The target was a DUF3617 domain-containing protein from Paracoccaceae.

Target sequence: MRAALILTLALMASGASAQSLYDGTWTYLDASSCRPGSDAVIRVTGSEIRYYESLCRLSNPVPVRDMGATLYDAECAGEGDTWQHRLMLMRTEEGQLLQLTPGRAQLLNACPADSPAEAPGK

Starting minibinder sequence: NLIVIEKAKGNTLTITIISDDDLDLDEIMSAAQAIVEASSSVDADNVTLELERDGNVYILTATVDTSDDDITDEDVNRFLLFFTRNMYRWLKNR

Computed backbone of the complex, before any changes:
């Protein structure tokens, strides 16, 4: 029992790191929208996507060979509702994130790590 | 069957629509104009809408003119997000 507990704690610590190809802060809009609290900004961390007013947990990854893309089941909740859908994430060669659901494709731009949006009044 | 592709660059949002059906350009433009008028983020006079068709592909663009000194990046971004979300909802429910 002692070895199993130690192994479990180590695995939990290791599994907390960002390990998805799609991890980052992304915007549906121009990079100027990459401000704290922006409605257009989403955050991908491991198996989770945080949207402005919702969160989706991703499961059952199906990698697409040689395309930088992965299909997921998404289980989402926000504003008192829950829903589910299929979702694909893909990194483009231009450094964008493609978010695809049935019949809809959204190209998102990377938020620059070293260029935070200016505060109003500067 | 309808596929909607959304992309933003600068102050321009592009919505590309691929449809098996023959869509009515006047209906699409009228819906887009109604959404612009419904926005509180920017004045409709500062928004230029363009709609082009090539076969079964329709390209709708919305561009916000920021030459007016009262329009902030946040106003533009809030408008473009409002526009693309409401335009998608209209296309899905038409």
């Amino acid at each position: 029992m002692r070895a199993a507990l130690i192994l479990t704690l180590a695995l939990m610590a290791s599994g907390a790191s960002a390990q998805s190809l799609y991890d980052g802060t992304w915007t549906y809009l121009d990079a100027s929208s990459c401000r704290p609290g922006s409605d257009a900004v989403i955050r991908v961390t491991g198996s989770e996507i945080r949207y402005y007013e919702s969160l989706c947990r991703l499961s059952n990854p199906v990698p697409v060979r040689d395309m930088g893309a992965t299909l997921y089941d998404a289980e989402c909740a926000g504003e008192g509702d829950t829903w589910q859908h299929r979702l694909m994430l893909m990194r483009t060669e231009e450094g964008q994130l493609l978010q695809l659901t049935p019949g809809r494709a959204q190209l998102l731009n990377a938020c620059p790590a070293d260029s935070p949006a200016e505060a109003p009044g500067k | 069957n309808l596929i909607v592709i959304e992309k933003a660059k600068g102050n321009t949002l592009t919505i590309t629509i691929i449809s098996d059906d023959d869509l009515d350009l006047d209906e699409i433009m009228s819906a887009a104009q109604a959404i612009v008028e419904a926005s509180s983020s920017v004045d409709a006079d500062n928004v230029t809408l363009e709609l082009e068709r090539d076969g079964n592909v329709y390209i709708l663009t919305a561009t916000v003119d920021t030459s007016d000194d009262d329009i902030t990046d946040e106003d533009v971004n809030r408008f473009l997000l409002f526009f693309t979300r409401n335009m998608y909802r209209w296309l899905k429910n038409r």

All structures and outcomes here were computed, and none was measured in an experiment.

Trial 1 made the mutations I5L and E6K in the starting design, and predicted affinity was much lower. In the binder's first strand, Ile5 had rested against the target's Ala105, while Glu6 had formed a salt bridge with target Arg104 and backbone hydrogen bonds with Ala105 and Leu107. The mutant could not be placed on the target with confidence. Lysine may have been repelled by the arginine, although the swap of isoleucine for leucine, which suits strands less well, could also have contributed. The starting design remained the incumbent.

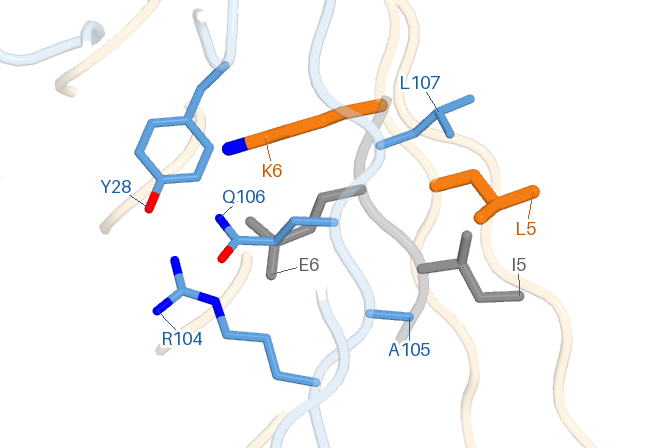
E6K and I5L beside target Arg104, Ala105, Gln106 and Leu107, with old side chains in gray, new ones in orange and target residues in blue. Each close-up shows one of several predicted models, with close polar atoms joined by dashes; some don't hold up in repeat predictions, and the text doesn't count them.

Trial 2 combined L81A and Y88D, and the result was expected to be a much weaker binder. Both positions lay on the binder's second helix, where Leu81 had packed against the target's Tyr28, Asp39 and Ala40, and Tyr88 against its Arg104. No reliable complex emerged. Each mutation removed a sizeable nonpolar surface, which plausibly left the helix with too little to hold it in place.

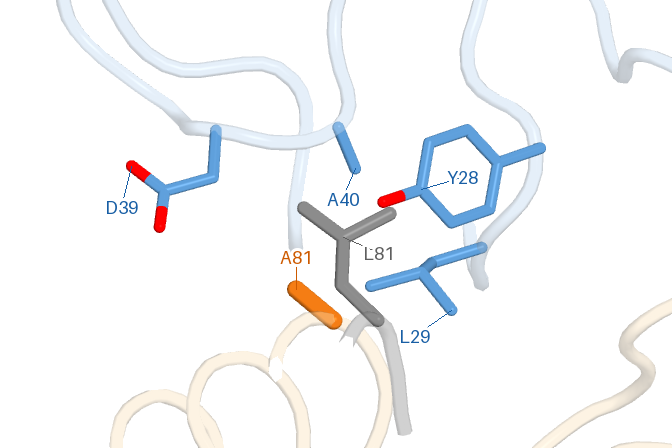
L81A with target Tyr28, Leu29, Asp39 and Ala40.

With L2I and Y88F, the design in trial 3 was predicted to bind worse. Binder position 2, early in the first strand, only grazed target Gly103 with either side chain, and Phe88 lay against target Arg104 as the tyrosine had. The contacts therefore did not explain the loss, which could have come from the missing hydroxyl, the altered branching at position 2, or both.

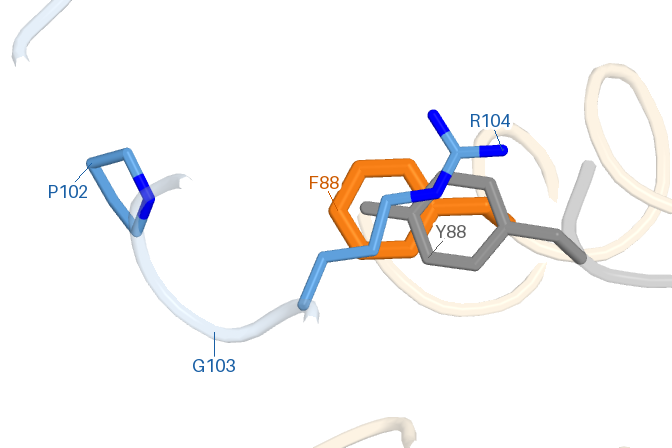
Y88F with target Pro102, Gly103 and Arg104.

The pair in trial 4, L80D and L81F, was strongly disfavored by the calculation. On the second helix, the binder's Leu80 had just brushed target Leu29, next to the more closely engaged Leu81. The mutant had no dependable binding mode to inspect. A carboxylate beside a target leucine would be costly to bury, and a rigid ring might fit poorly where Leu81 had sat, but the two effects could not be separated.

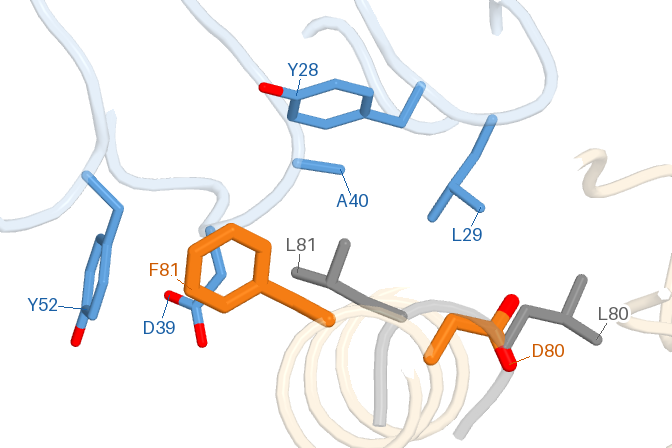
L81F and L80D with target Tyr28, Leu29, Asp39, Ala40 and Tyr52.

Trial 5 introduced E6L and R78E, and predicted affinity came out far lower. The binder's Leu6 kept the backbone hydrogen bonds to target Ala105 and Leu107 and packed against Arg104 and Gln106, but it could not form the salt bridge. Binder position 78, on the second helix, had no lasting contact with the target before or after. The lost charge pair was the most visible explanation, though reversing the charge at 78 could have acted indirectly.

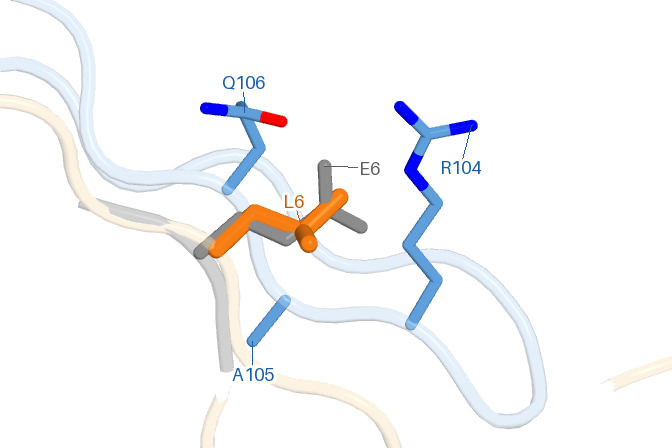
E6L with target Arg104, Ala105 and Gln106.

In trial 6, V4Q and Y88Q gave a design predicted to bind much worse. The binder's Gln4 preserved the backbone hydrogen bonds that Val4 had made with target Gly103 and Ala105, and Gln88 still met target Arg104. Binder Glu6 and Leu80 even gained packing, on the target's Arg104 and Leu29 respectively. These contacts gave no clear reason for the drop. Valine's preference for strands, or the broad face an aromatic ring offers to arginine, may have been missed.

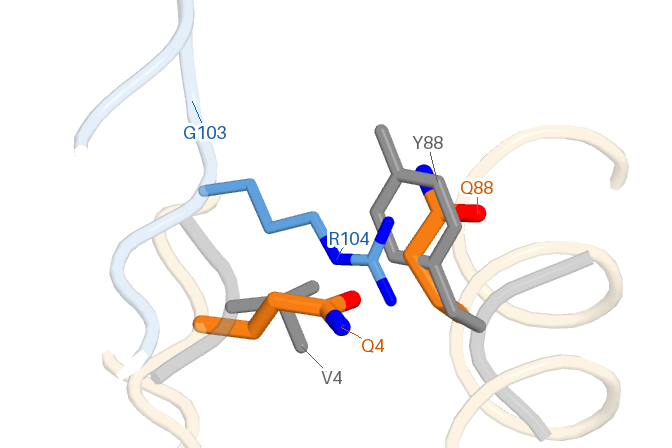
V4Q and Y88Q with target Gly103 and Arg104.

N77W and L81E, tested in trial 7, were expected to make a far weaker binder. On the second helix, the binder's Asn77 had sat against target Leu29 and Ser33, and tryptophan extended that reach to Arg35 and Ser38. Binder Glu81, however, lost the leucine's packing on target Tyr28 and Ala40 and brought a negative charge close to Asp39. Repulsion and lost nonpolar contact were likely costs, and the tryptophan's own effect remained unknown.

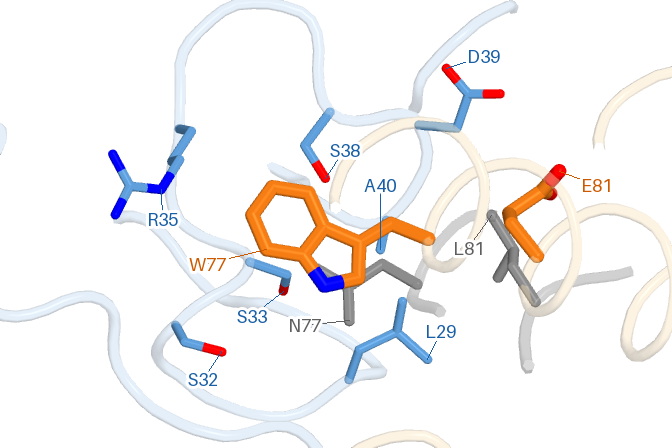
N77W and L81E with target Leu29, Ser32, Ser33, Arg35, Ser38, Asp39 and Ala40.

Trial 8 paired L80I with L81N, and the calculation heavily disfavored them. The position of the binder on the target became uncertain, so no new contacts could be read. Asparagine is shorter and more polar than leucine and would probably cover target Tyr28 and Ala40 poorly. Isoleucine kept binder position 80 nonpolar, but its branching close to the backbone is less comfortable in a helix.

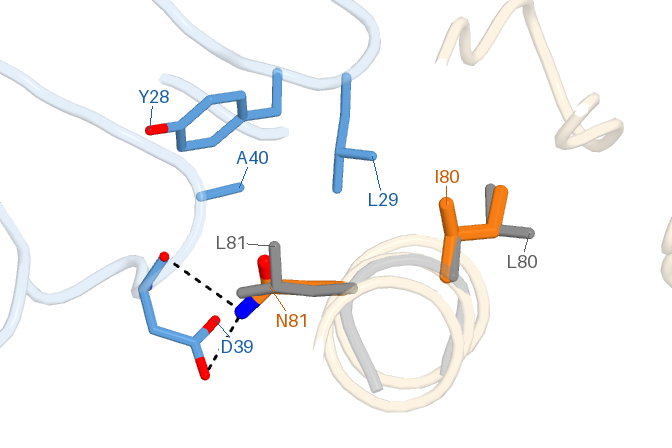
L81N and L80I with target Tyr28, Leu29, Asp39 and Ala40.

After A8W and N77Q in trial 9, predicted affinity was sharply lower. The binder's Ala8, late in the first strand, had touched target Leu29 and made a backbone hydrogen bond to Asn109. Trp8 met Leu29 and Asp30 but lost that bond, and binder Glu6 and Lys7 both lost their hold on target Leu107. Binder Gln77 added hydrogen bonds to target Ser32 and Arg35. The pattern suggested that the bulky ring had pried the end of the strand away, at a cost those new bonds did not repay.

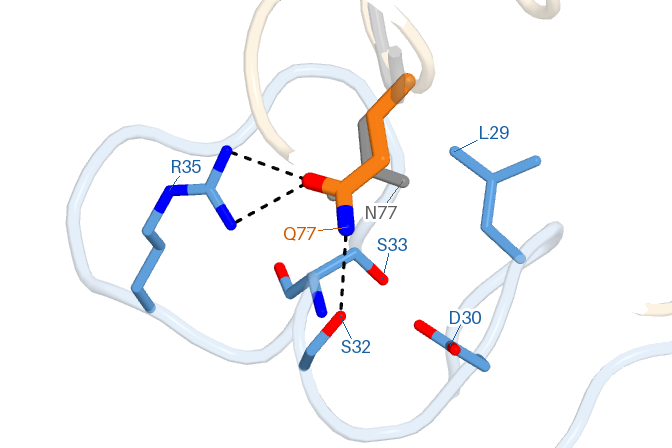
N77Q with target Leu29, Asp30, Ser32, Ser33 and Arg35.

Trial 10 tried R78Q and L81Y, which yielded what was expected to be a weaker binder. The binder's Tyr81 packed against the same target residues as leucine had, Tyr28, Asp39 and Ala40, and its Leu80 settled onto target Leu29. Gln78, like the arginine before it, formed no steady interaction with the target. Nothing in the contacts accounted for the decline, although the site may accept a ring less readily than a leucine.

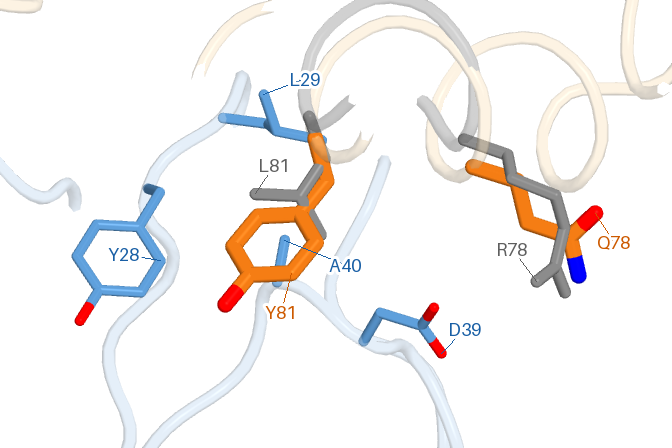
L81Y and R78Q with target Tyr28, Leu29, Asp39 and Ala40.

The design in trial 11 carried A8R and G10H and was predicted to bind far worse. Binder Arg8 stayed against target Leu29 and gained a salt bridge with Asp30, but the backbone hydrogen bond to Asn109 disappeared. In the adjoining binder loop, Gly10 had hydrogen-bonded to target Asp30 through its backbone, whereas His10 hardly reached it. Small residues here probably let the main chain approach the target, an advantage that the new salt bridge did not appear to replace.

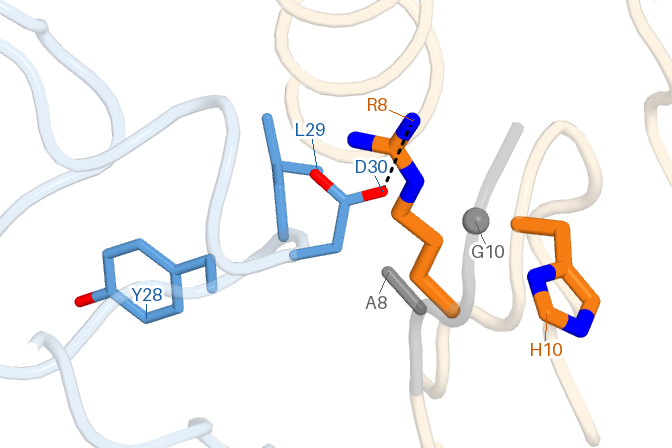
A8R and G10H with target Tyr28, Leu29 and Asp30.

Trial 12 brought together E6L and L13W, and the calculation disfavored the design by a wide margin. The binder's Leu13, on the second strand, had made only glancing contact with target Leu29. No trustworthy pose was found. Since E6L had been compatible with a docked structure in trial 5, the large tryptophan may have added crowding to the loss of the salt bridge with target Arg104.

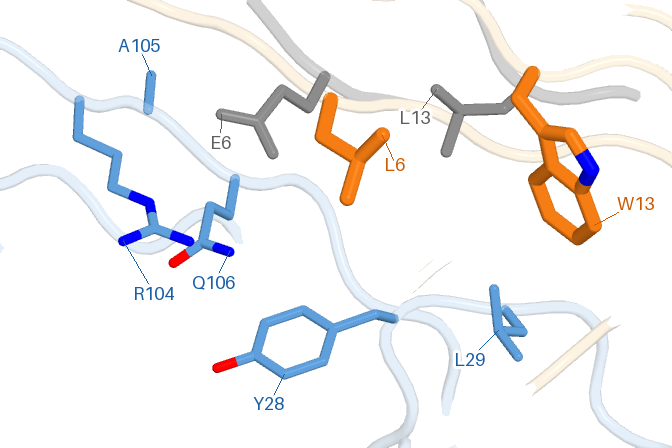
E6L and L13W with target Tyr28, Leu29, Arg104, Ala105 and Gln106.

For E6D and R78D in trial 13, predicted affinity was much lower. The binder's Asp6 retained the salt bridge with target Arg104 and hydrogen-bonded to Gln106, yet its backbone no longer paired with Leu107. Binder Asp78 made no stable target contact. The shorter acid may have reached the arginine at the expense of strand pairing, which would mean that length mattered as well as charge. Aspartate is also a poor helix former, so position 78 could have shared the cost.

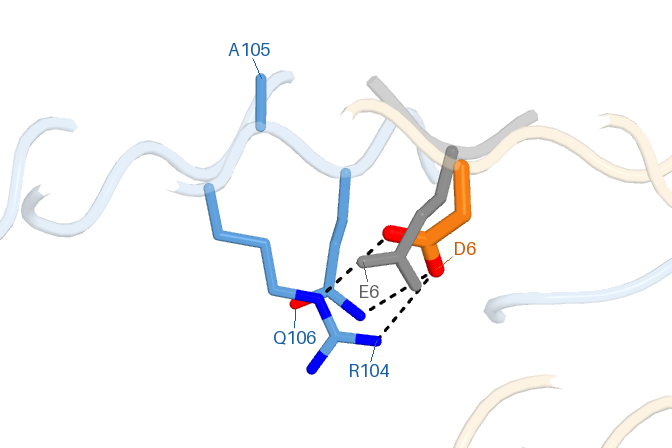
E6D with target Arg104, Ala105 and Gln106.

Trial 14 made K7R and R85H, and the design was predicted to bind worse. In the first strand, binder Arg7 leaned on target Leu107 just as lysine had. On the second helix, the binder's Arg85 had lightly touched target Tyr28 and Asp39, and histidine lost even that. A weak attraction to Asp39 may have been given up, but the contact changes were too small to settle the cause.

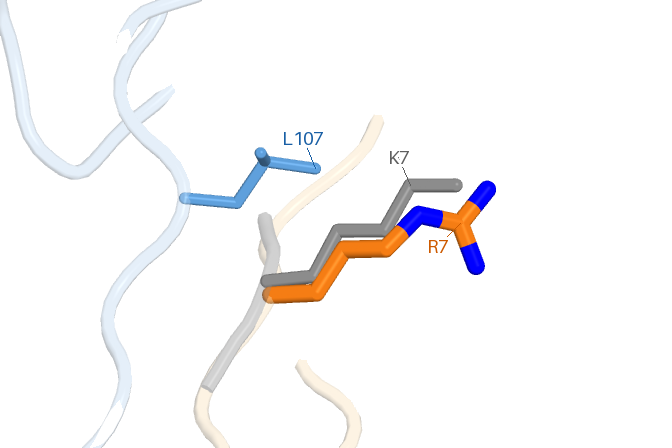
K7R with target Leu107.

The mutations in trial 15, N77Y and Y88F, were expected to produce a much weaker binder. Binder Tyr77 kept the packing on target Leu29 and Ser33 and added hydrogen bonds to Ser32, while Phe88 stayed on target Arg104 and Leu80 gained contact with target Leu29. The added contacts did not explain the result. The loss exceeded that of trial 3, which also contained Y88F, hinting that a large ring at 77 was a burden, though trial 3 had its own second mutation.

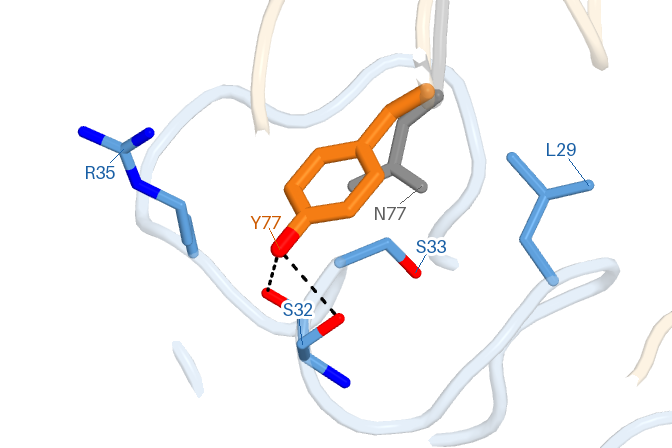
N77Y with target Leu29, Ser32, Ser33 and Arg35.

With L2M and I3L in trial 16, predicted affinity was higher. At the start of the first strand, the binder's Ile3 had only skimmed target Gly103, whereas Leu3 packed against both Gly103 and Arg104. Binder Met2 remained as peripheral as the leucine it replaced, and binder Asp73 picked up a contact with target Ser32. Leucine branches farther from the backbone than isoleucine, which may have helped it reach the target, although neither mutation was tested alone. This design became the incumbent.

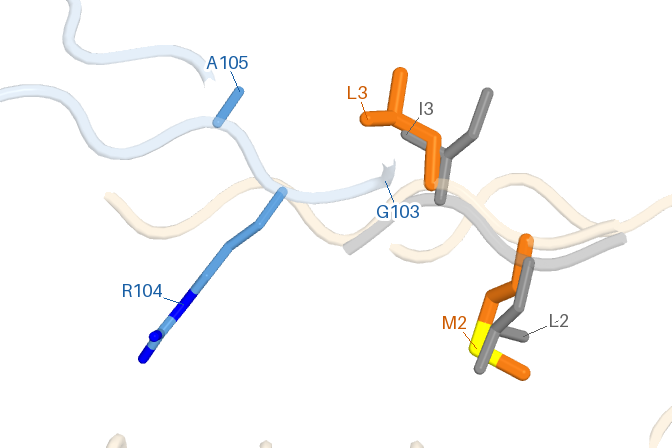
I3L and L2M with target Gly103, Arg104 and Ala105.

Trial 17 added G10D and Y88L to the new incumbent, and the outcome was strongly disfavored by the calculation. The mutant could not be docked with any certainty. Aspartate would place a like charge near target Asp30, the hydrogen-bond partner of binder Gly10, and would restrict the loop's backbone. Leucine at 88 also removed the ring that had rested on target Arg104. Either could have been responsible, and neither was kept.

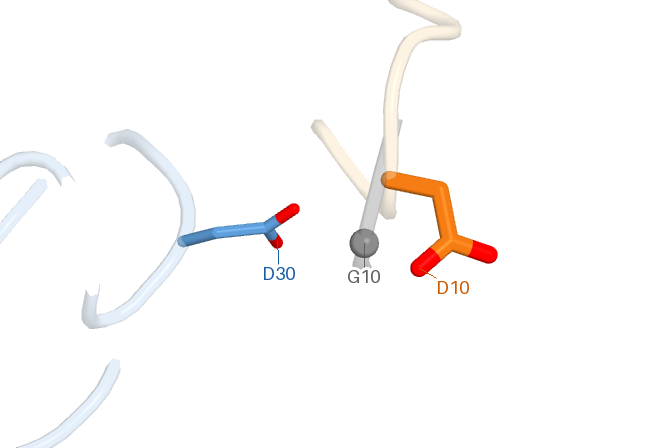
G10D with target Asp30.

K7S and A34S came in trial 18 and gave a design expected to be a stronger binder. The binder's Ser7 still touched target Leu107, so that contact did not require a long, charged side chain. Binder position 34, on the first helix, had no steady contact with the target as either residue, and the contact between binder Asp73 and target Ser32 was lost. The interface offered no evident reason for the gain. Both mutations joined L2M and I3L in the incumbent.

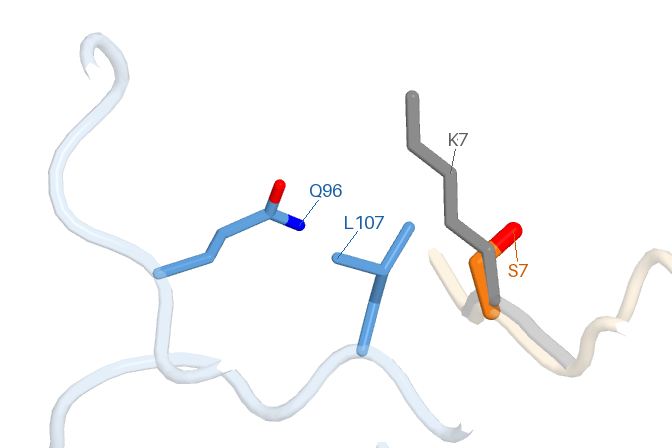
K7S with target Gln96 and Leu107.

Trial 19 applied V4F and N77M, and the design was predicted to bind much worse than the incumbent. Binder Phe4 kept the backbone hydrogen bonds to target Gly103 and Ala105. Binder Met77 stayed on target Leu29 but traded Ser33 for Asp39 and Ala40, while binder Leu80 and Leu81 both came to pack on Leu29. This rearrangement might have reflected a less favorable seating of the helix, though the added bulk at position 4 could also have mattered. The incumbent was unchanged.

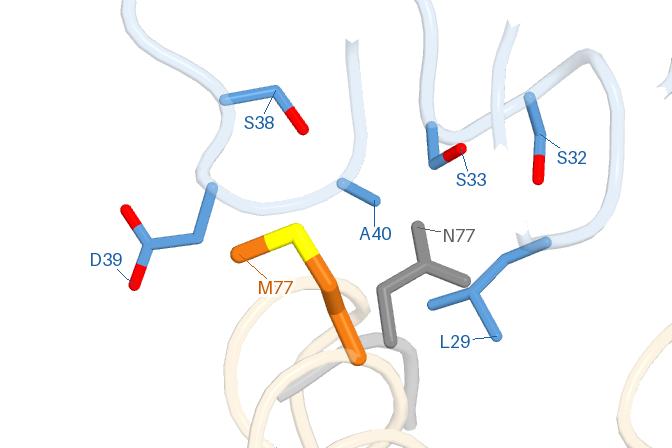
N77M with target Leu29, Ser32, Ser33, Ser38, Asp39 and Ala40.

The best design overall was that of trial 18, carrying L2M, I3L, K7S and A34S. It had a confidently modelled interface and a predicted affinity far higher than that of the starting design.

Final sequence: NMLVIESAKGNTLTITIISDDDLDLDEIMSAAQSIVEASSSVDADNVTLELERDGNVYILTATVDTSDDDITDEDVNRFLLFFTRNMYRWLKNR

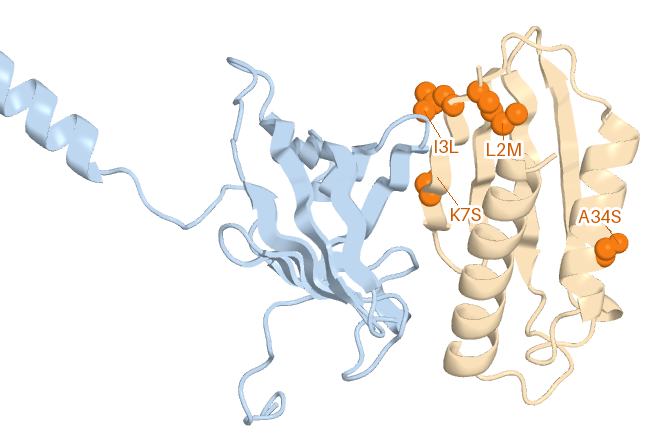
The whole final complex, with the target in pale blue, the binder in pale orange and the side chains that differ from the start as orange spheres.

Taken together, the predictions favored a binder whose first strand paired, backbone to backbone, with the target's Gly103, Ala105 and Leu107. Along that strand the preferred design had leucine at 3 against target Gly103 and Arg104, branched nonpolar residues at 4 and 5, and glutamate at 6 for the salt bridge with Arg104. Serine sufficed at 7. Small residues at binder positions 8 and 10, alanine and glycine, went with backbone hydrogen bonds to target Asn109 and Asp30.

On the binder's second helix, the predictions favored a compact asparagine at 77 against target Leu29 and Ser33, leucine at 81 against Tyr28, Asp39 and Ala40, and tyrosine at 88 against Arg104. They disfavored designs that removed, reversed or shortened the acid at 6, put bulk at 8, 10 or 77, replaced Leu81 or Tyr88, or placed acids near the target's Asp30 or Asp39. Extra side-chain contacts did not rescue designs that had lost backbone hydrogen bonds. Because mutations always came in pairs, these preferences were inferred from recurring patterns and were not established for any single position.